User: How does this 81-residue minibinder sit on its target, a DUF423 domain-containing protein from Chloroflexota?

Target: MTIQTLVERAPETEHRWEQAHKWIALGAVFGLSGVATGAAGAHLLESHLAADSLDTLETAVRFQMYHALALLVVGALSGTWGHRSLNLIGWLFTAGILLFSGSLYLLSFTDVGAFGAVAPIGGLAFISGWGSLLIAAFRK

Starting design: QVQEEVDELERLVDEYADGGEVALILTALLIAQRIYANEAIELAREVEEDGDEDAEAELRFVLSFFNANRARARAVVEARQ

Folding the sequences together gives this model.
């Protein structure tokens, strides 16, 4: 291992771990807030929201938790596999949480139907994120 | 080009800013379209420079979602009119 080789590897390795920390932080933030919201729904909000709103809230929490964990995995893969598609996947999962779960939270609390119209856009972001991961898994 | 279409969607968001549901849907589409467009531009560059078959497959996949969102943006605006 020459000094030249060490220098060339260090910036690339640091960049991959910097990306990994970003996705881990986002996954942790969404995981923390998802658990808190789920707990609030079960214990604090049940008597304050209609049954349909509680169902909507539970769906929002569930999909947020799925993709919070997926972001942690994107983080781990960014530090190891380092495939270029992971950045797209991470942003699609993040946007999916914000648009899908975020809109369903707003729908559950306000009962304004317009928020429900946003959820499919977030759902499509989730689907495209998983699809991009699938493509990356079968290609180099 | 995808950037020009994103720029047009930005103008539509501004135009329909007080449109309630329409404004909300167009804003959500803009958020998603920026992600797809940025990636499509990068993938197109890789296809042109390297002829990378994996990048070409991913580009077609990403554009299918970009095009679906564009169609929805157009439908939402047309229904308002």
């Amino acid at each position: 291992m020459t000094i030249q080789t060490l220098v060339e590897r260090a910036p690339e390795t640091e960049h991959r771990w910097e990306q990994a920390h970003k996705w881990i932080a986002l996954g942790a933030v969404f995981g923390l807030s998802g658990v808190a919201t789920g707990a609030a729904g079960a214990h604090l909000l049940e008597s304050h929201l209609a049954a349909d709103s509680l169902d909507t809230l539970e769906t929002a929490v569930r999909f947020q938790m799925y993709h919070a964990l997926a972001l942690l995995v994107v983080g781990a893969l960014s530090g190891t596999w380092g495939h270029r598609s992971l950045n797209l996947i991470g942003w699609l999962f993040t946007a999916g949480i914000l648009l899908f779960s975020g809109s369903l939270y707003l729908l559950s609390f306000t009962d304004v139907g317009a928020f429900g119209a946003v959820a499919p856009i977030g759902g499509l972001a989730f689907i495209s994120g998983w699809g991009s991961l699938l493509i990356a898994a079968f290609r180099k | 080009q995808v950037q020009e279409e994103v720029d047009e969607l930005e103008r539509l968001v501004d135009e329909y800013a007080d449109g309630g549901e329409v404004a909300l849907i167009l804003t959500a589409l803009l958020i998603a379209q920026r992600i797809y467009a940025n990636e499509a531009i990068e993938l197109a560059r890789e296809v042109e420079e390297d002829g990378d078959e994996d990048a070409e497959a991913e580009l077609r996949f990403v554009l299918s979602f970009f095009n679906a969102n564009r169609a929805r943006a157009r439908a939402v605006v047309e229904a308002r009119q």

Reply: Binder helices 2 and 3 lie against a largely hydrophobic, helical surface. On helix 2, the stretch from E21 to L29 covers target residues between A114 and I121, while I31, I35 and Y36 reach target L99, W91 and L92. On helix 3, F61 and F65 cover the target helix from L124 to I135, and R72 hydrogen-bonds to the backbone of target A117. Binder E46, D52 and D54 form salt bridges at target R84 and R139.

All structures and outcomes here are computed, not measured in an experiment. Each round is compared with the parent sequence, the best design so far.

User: What does D54E/A57L do in the first round?

Reply: Predicted affinity increases, and this becomes the parent sequence. On helix 3, E54 keeps the aspartate's salt bridge to target R139 and adds a hydrogen bond to target H83. L57 rests against target I135, where alanine had no lasting contact. Longer side chains plausibly help at both positions, though their shares cannot be separated.

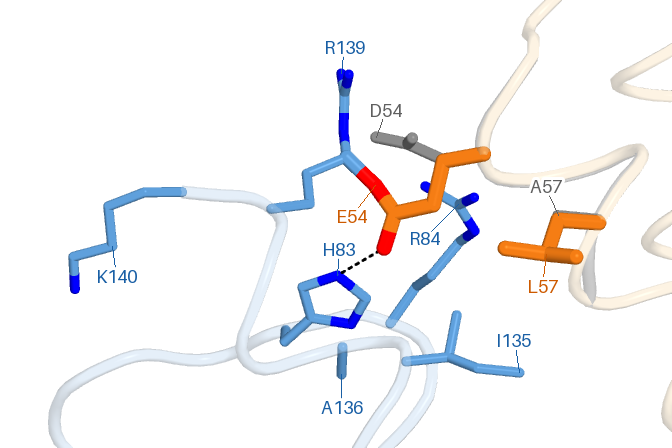
D54E/A57L, with old side chains in gray, new ones in orange, and target residues including H83, I135 and R139 in blue. Dashes in these pictures mark polar contacts in a single prediction; a bond that most other predictions lack is treated as absent in the text.

User: And E54D/L57A/R72L?

Reply: Predicted affinity decreases sharply, with no reliable binding pose. The two reversions leave the starting design with only R72L added. Leucine cannot donate arginine's hydrogen bond to the backbone of target A117, so that loss probably compounds the surrender of the earlier gain.

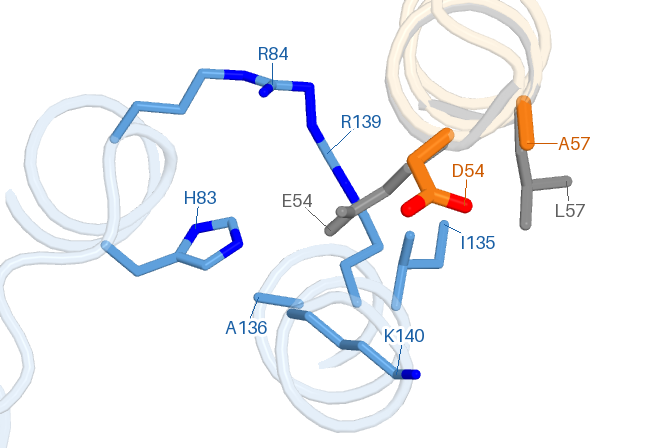
E54D/L57A near target H83, I135 and R139.

User: What about E21A/A32F?

Reply: There is a large decrease in predicted affinity, and the binder's placement becomes uncertain. On helix 2, E21 lay against target A114, and A32 only grazed target I121. A phenyl ring may not fit that gap, although trimming E21 could also contribute.

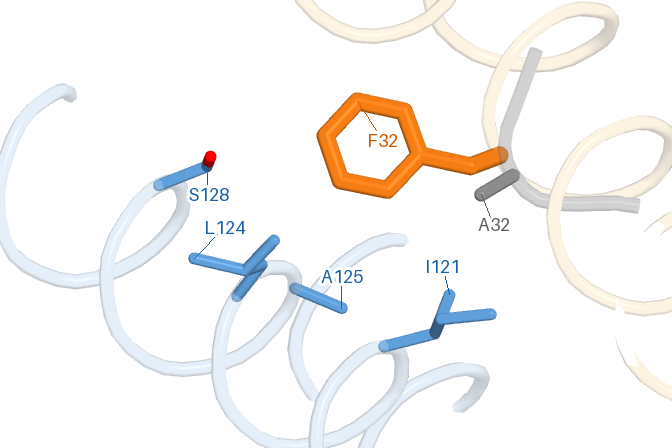
A32F beside target I121, L124, A125 and S128.

User: How does E21R/E46V/F61I fare?

Reply: Predicted affinity decreases greatly. Binder R21 still meets target A114, but V46 loses the salt bridge to target R84. I61 retains only target I135, whereas phenylalanine also covered S128, G131 and S132. Those small residues likely form a shallow surface that a broad ring fills better than a branched chain.

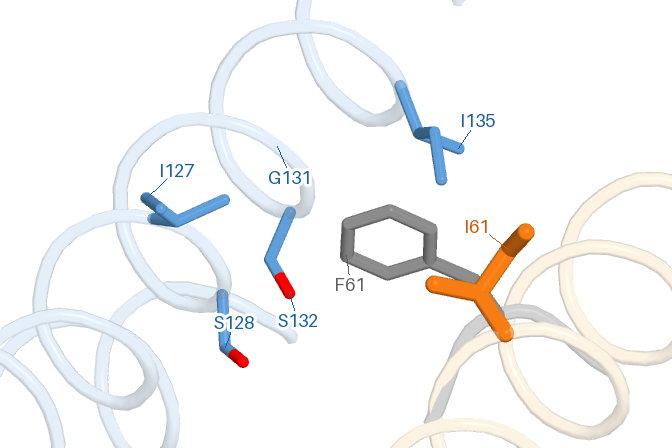
F61I with target S128, G131, S132 and I135.

User: What happens with E21R/F61L/F65T?

Reply: It brings a steep decrease in predicted affinity, and no dependable pose emerges. Besides reversing a charge beside target A114, it removes both rings that covered the target helix, including F65 from target L124, I127 and S128. Small, polar threonine seems a poor match for that mostly greasy patch, but its effect is not isolated.

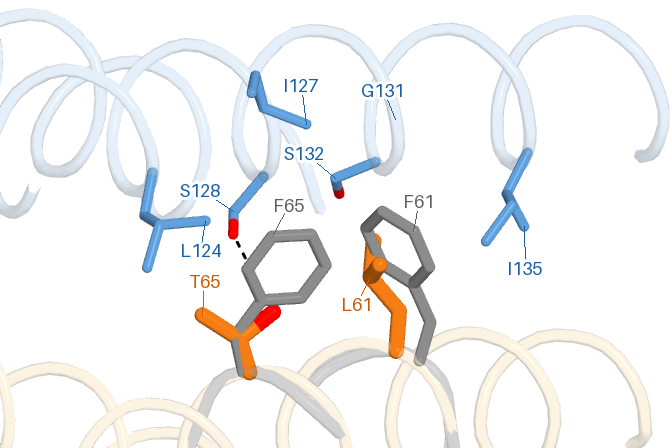
F61L/F65T along target L124, I127, S128 and I135.

User: And I25V/E58K?

Reply: Predicted affinity decreases heavily, leaving the pose unresolved. Valine shortens binder I25, which touched target A117. In the parent sequence, E58 pairs with target R84, hydrogen-bonds to S85 and touches I135. Lysine puts a positive charge near that arginine, so repulsion is a reasonable suspect.

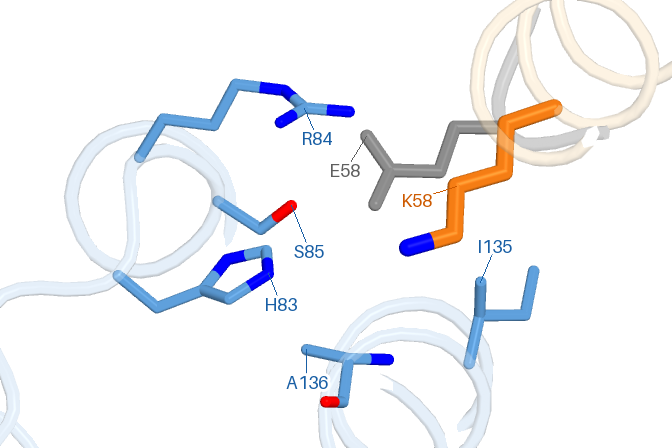
E58K laid onto the earlier design's pose, near target R84, S85 and I135.

User: What does L24V/E54D give?

Reply: A decrease in predicted affinity. Binder V24 still touches target F115, as leucine did. D54 keeps the salt bridge to target R139 but loses the hydrogen bond to H83, while binder D52 gains a bridge to R139. Either shortened side chain could be responsible, but the binder keeps a defined pose.

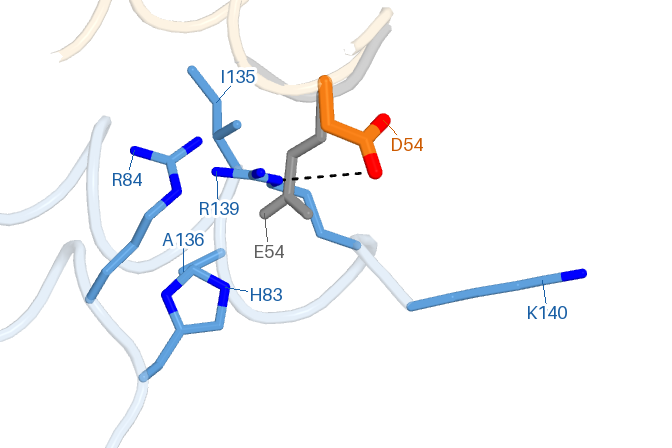
E54D beside target H83, R84 and R139.

User: How about E54D/R72Q?

Reply: Here the decrease in predicted affinity is large, and the pose is unreliable. Since E54D left a pose intact in the previous round, suspicion falls on R72Q. Glutamine can donate hydrogen bonds, but it is shorter and uncharged, and may not reach the backbone of target A117.

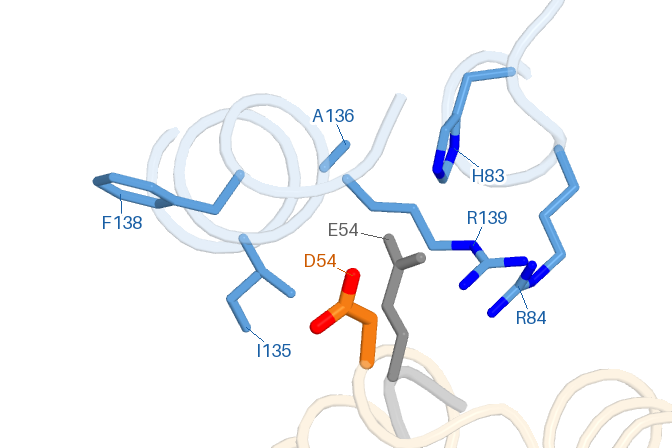
E54D laid onto the earlier design's pose, with target H83, F138 and R139.

User: What comes of E42D/A68I/R70N?

Reply: Predicted affinity increases, and all three substitutions join the parent sequence. On helix 3, I68 reaches target L124, where alanine made no persistent contact. Binder positions 42 and 70 have no stable target contact before or after. The added hydrophobic packing is the likeliest explanation, though it is not tested alone.

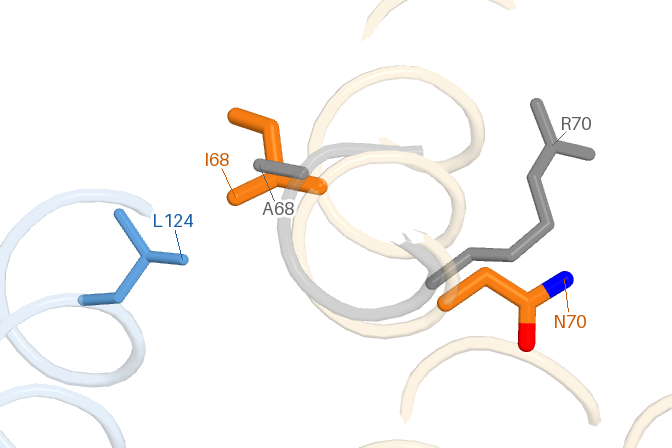
A68I/R70N with target L124.

User: And L29A/Y36L/E46A?

Reply: Predicted affinity decreases steeply, and the binder has no convincing placement. All three substitutions shrink contact residues on helix 2. L29 lay against target I121, Y36 covered target L92 and hydrogen-bonded to S128, and E46 paired with target R84. Lost packing and lost polar bonds may both count.

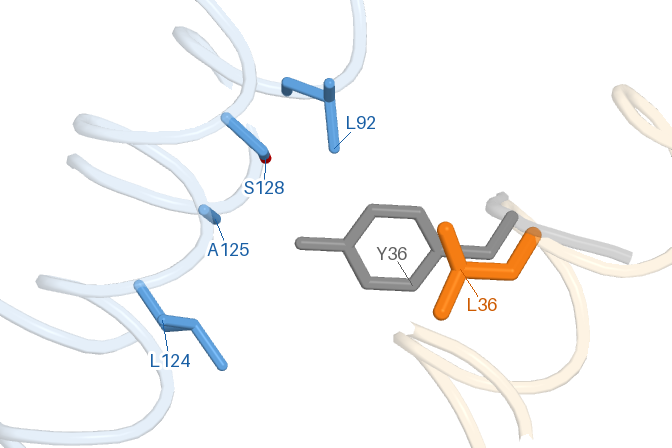
Y36L laid onto the earlier design's pose, among target L92, L124 and S128.

User: What is the effect of E21I/L24Y/I35Y?

Reply: A large decrease in predicted affinity, without a trustworthy pose. Binder E21 and L24 sat on target A114, with L24 also on F115, while I35 met target W91 and L92. Tyrosines bring bulk and hydroxyl groups that these nonpolar sites may not accommodate.

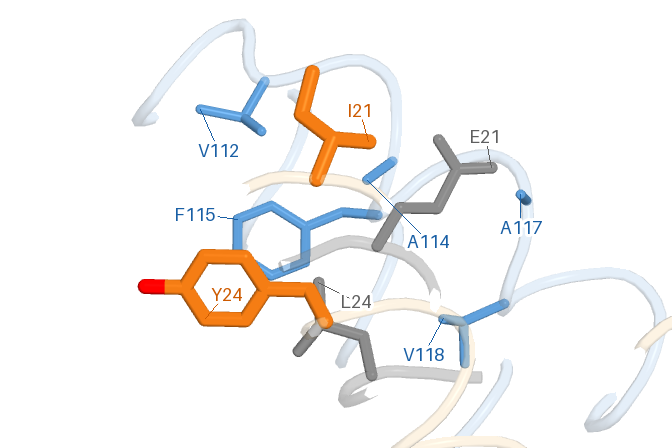
E21I/L24Y near target A114, F115 and V118.

User: How does D52T/E53I/F61M do?

Reply: Predicted affinity decreases greatly, and the pose is uncertain. The binder loop loses the charge that paired D52 with target R84, whereas E53 only brushed target R139. Flexible methionine may also cover target G131 and its neighbors less well than the flat F61 ring, consistent with the isoleucine and leucine variants.

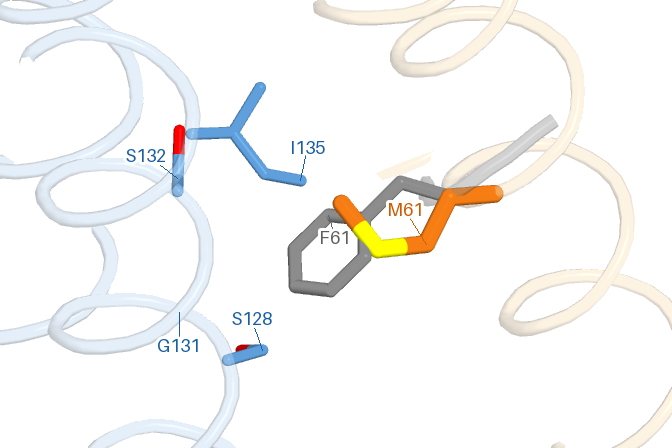
F61M laid onto the earlier design's pose, against target S128, G131, S132 and I135.

User: What about E54D/R72L on this parent sequence?

Reply: The pair sharply decreases predicted affinity, with no settled pose. Binder E54 hydrogen-bonded to target H83, and R72 both bonded to the target A117 backbone and leaned on I121. Leucine could offer packing but no side-chain hydrogen bond, and having L57 and I68 in the binder does not rescue the variant.

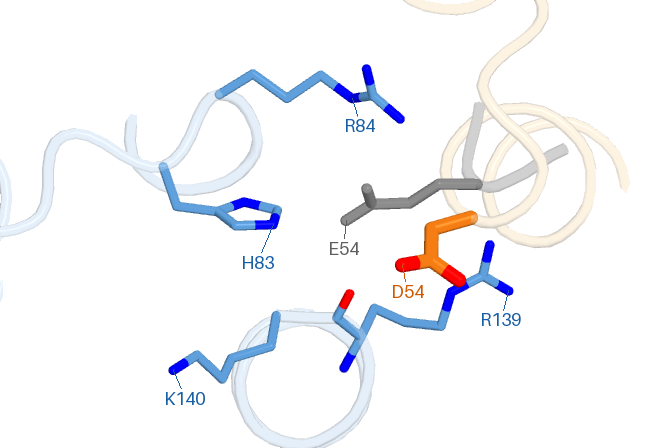
E54D laid onto the earlier design's pose, near target H83 and R139.

User: And L29I/I31R/R72K?

Reply: Again predicted affinity decreases heavily, and no reliable pose appears. Binder L29 changes shape beside target I121, and I31 gives way to a charged residue against target L99, which is probably costly. Lysine keeps the charge of R72 but lacks its reach and guanidinium group; whether it would serve on its own remains open.

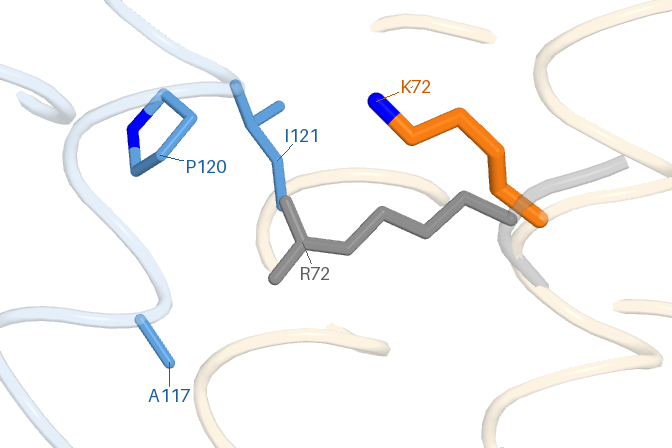
R72K laid onto the earlier design's pose, by target A117, P120 and I121.

User: What does E39W/R72F do?

Reply: Predicted affinity shows a large decrease, with the placement in doubt. Bulky tryptophan may crowd target L88, where binder E39 rested. Phenylalanine cannot replace the hydrogen bond from R72 to target A117, which fits the other rounds that remove this arginine.

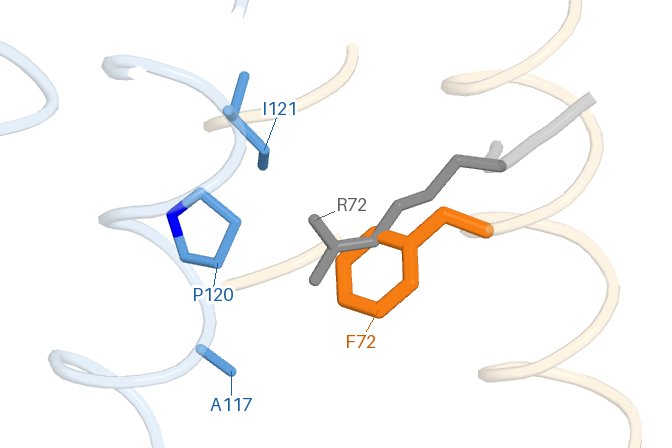
R72F beside target A117, P120 and I121.

User: How about E21I/E58Y?

Reply: Predicted affinity decreases sharply, and the pose is undefined. Binder E21 touched target A114, and E58 hydrogen-bonded to target S85. A large, neutral tyrosine probably suits the area near target R84 and R139 less than a carboxylate does, although E21I may share the blame.

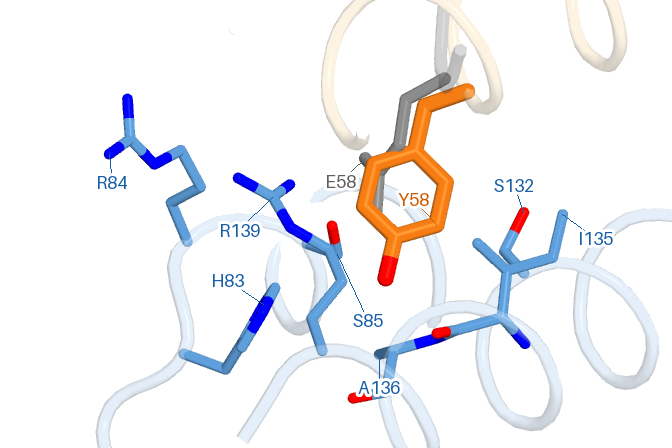
E58Y among target R84, S85, I135 and R139.

User: What happens with G19D/A28S/E39G?

Reply: Predicted affinity increases, making this the parent sequence. Binder loop position 19 still has no lasting target contact, S28 sits on target V118 as alanine did, and G39 nearly gives up the contact with target L88. Those local changes do not explain the gain.

Elsewhere, binder Y36 adds a hydrogen bond to the target L124 backbone, E58 gains packing against target I135, and E46 switches its salt bridge from target R84 to R139. The binder may be settling a little differently, but no single substitution can take the credit.

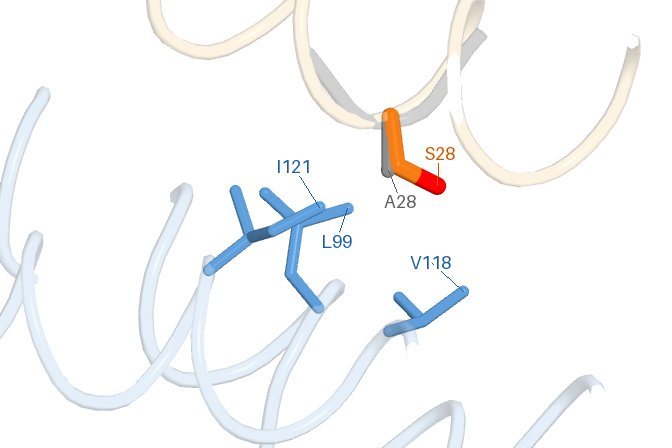
A28S with target L99, V118 and I121.

User: And L29M/Y36F?

Reply: Predicted affinity decreases. Binder M29 still meets target I121, and F36 keeps the ring against target L92 and S128. Without the hydroxyl, however, the hydrogen bonds to target S128 and the L124 backbone disappear, and binder R72 also loses its bond to target A117. This suggests the hydroxyl helps position the binder, though methionine may play a part.

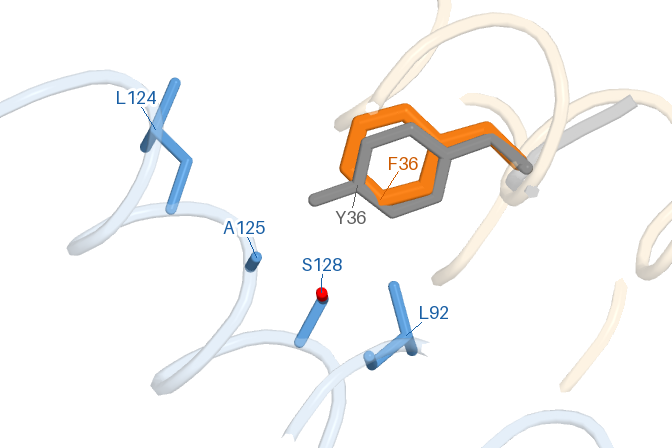
Y36F among target L92, L124, A125 and S128.

User: What does S28Y/I35L/Y36L give?

Reply: A large decrease in predicted affinity, with the binder in a shifted pose. Y28 leaves target V118 for G102 and a hydrogen bond to the L98 backbone. Binder L35 moves from target W91 and L92 to L98, and L36 abandons the tyrosine's site for target A95 and L98. Binder L24, I25 and I31 lose target A114, A117 and L99, respectively. Extra bulk at 28 and the missing tyrosine at 36 plausibly push helix 2 out of register.

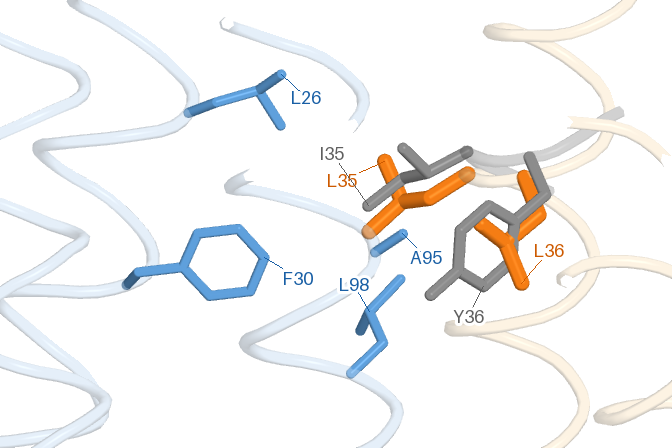
I35L/Y36L with the old binder laid onto the new pose, near target L26, F30, A95 and L98.

User: Which design is best overall, and what does this target want?

Reply: The best carries G19D/A28S/E39G/E42D/D54E/A57L/A68I/R70N, with a large increase in predicted affinity over the start and a confidently modelled interface.

Final design: QVQEEVDELERLVDEYADDGEVALILTSLLIAQRIYANGAIDLAREVEEDGDEEAELELRFVLSFFNINNARARAVVEARQ

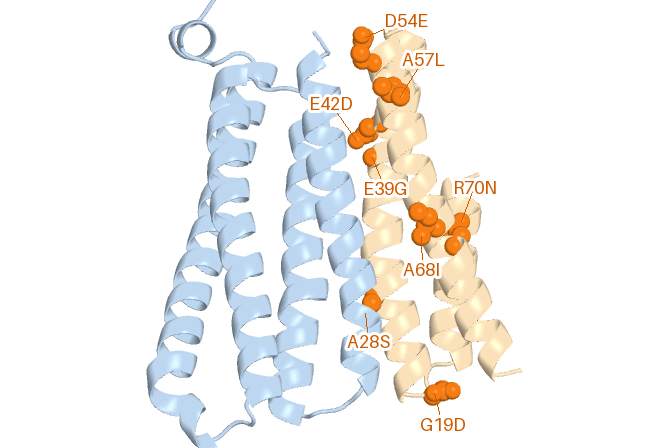
The final complex, with the target in pale blue, the binder in pale orange, and side chains that differ from the start as orange spheres.

The predictions favor an aromatic center: binder F61 over target S128, G131 and I135, F65 against target L124 and I127, and Y36 on target L92, with its hydroxyl bonding to S128 and the L124 backbone. Around it they favor aliphatic side chains at binder 24, 25, 29, 31 and 35, small residues at 28 and 32, and leucine at 57 to reach target I135. Binder I68 accompanies a gain, though its contact with target L124 is not among those of the final model.

At one end, they favor arginine at binder 72 for the backbone of target A117. At the other, they favor acidic residues at binder 46, 50, 52, 54 and 58, facing target R84, S85 and R139.

They disfavor replacing R72 or the central aromatics, adding large rings along the contact face of helix 2, and placing positive charge at binder 31 or 58. Because the substitutions come in groups, these preferences for individual positions remain inferences.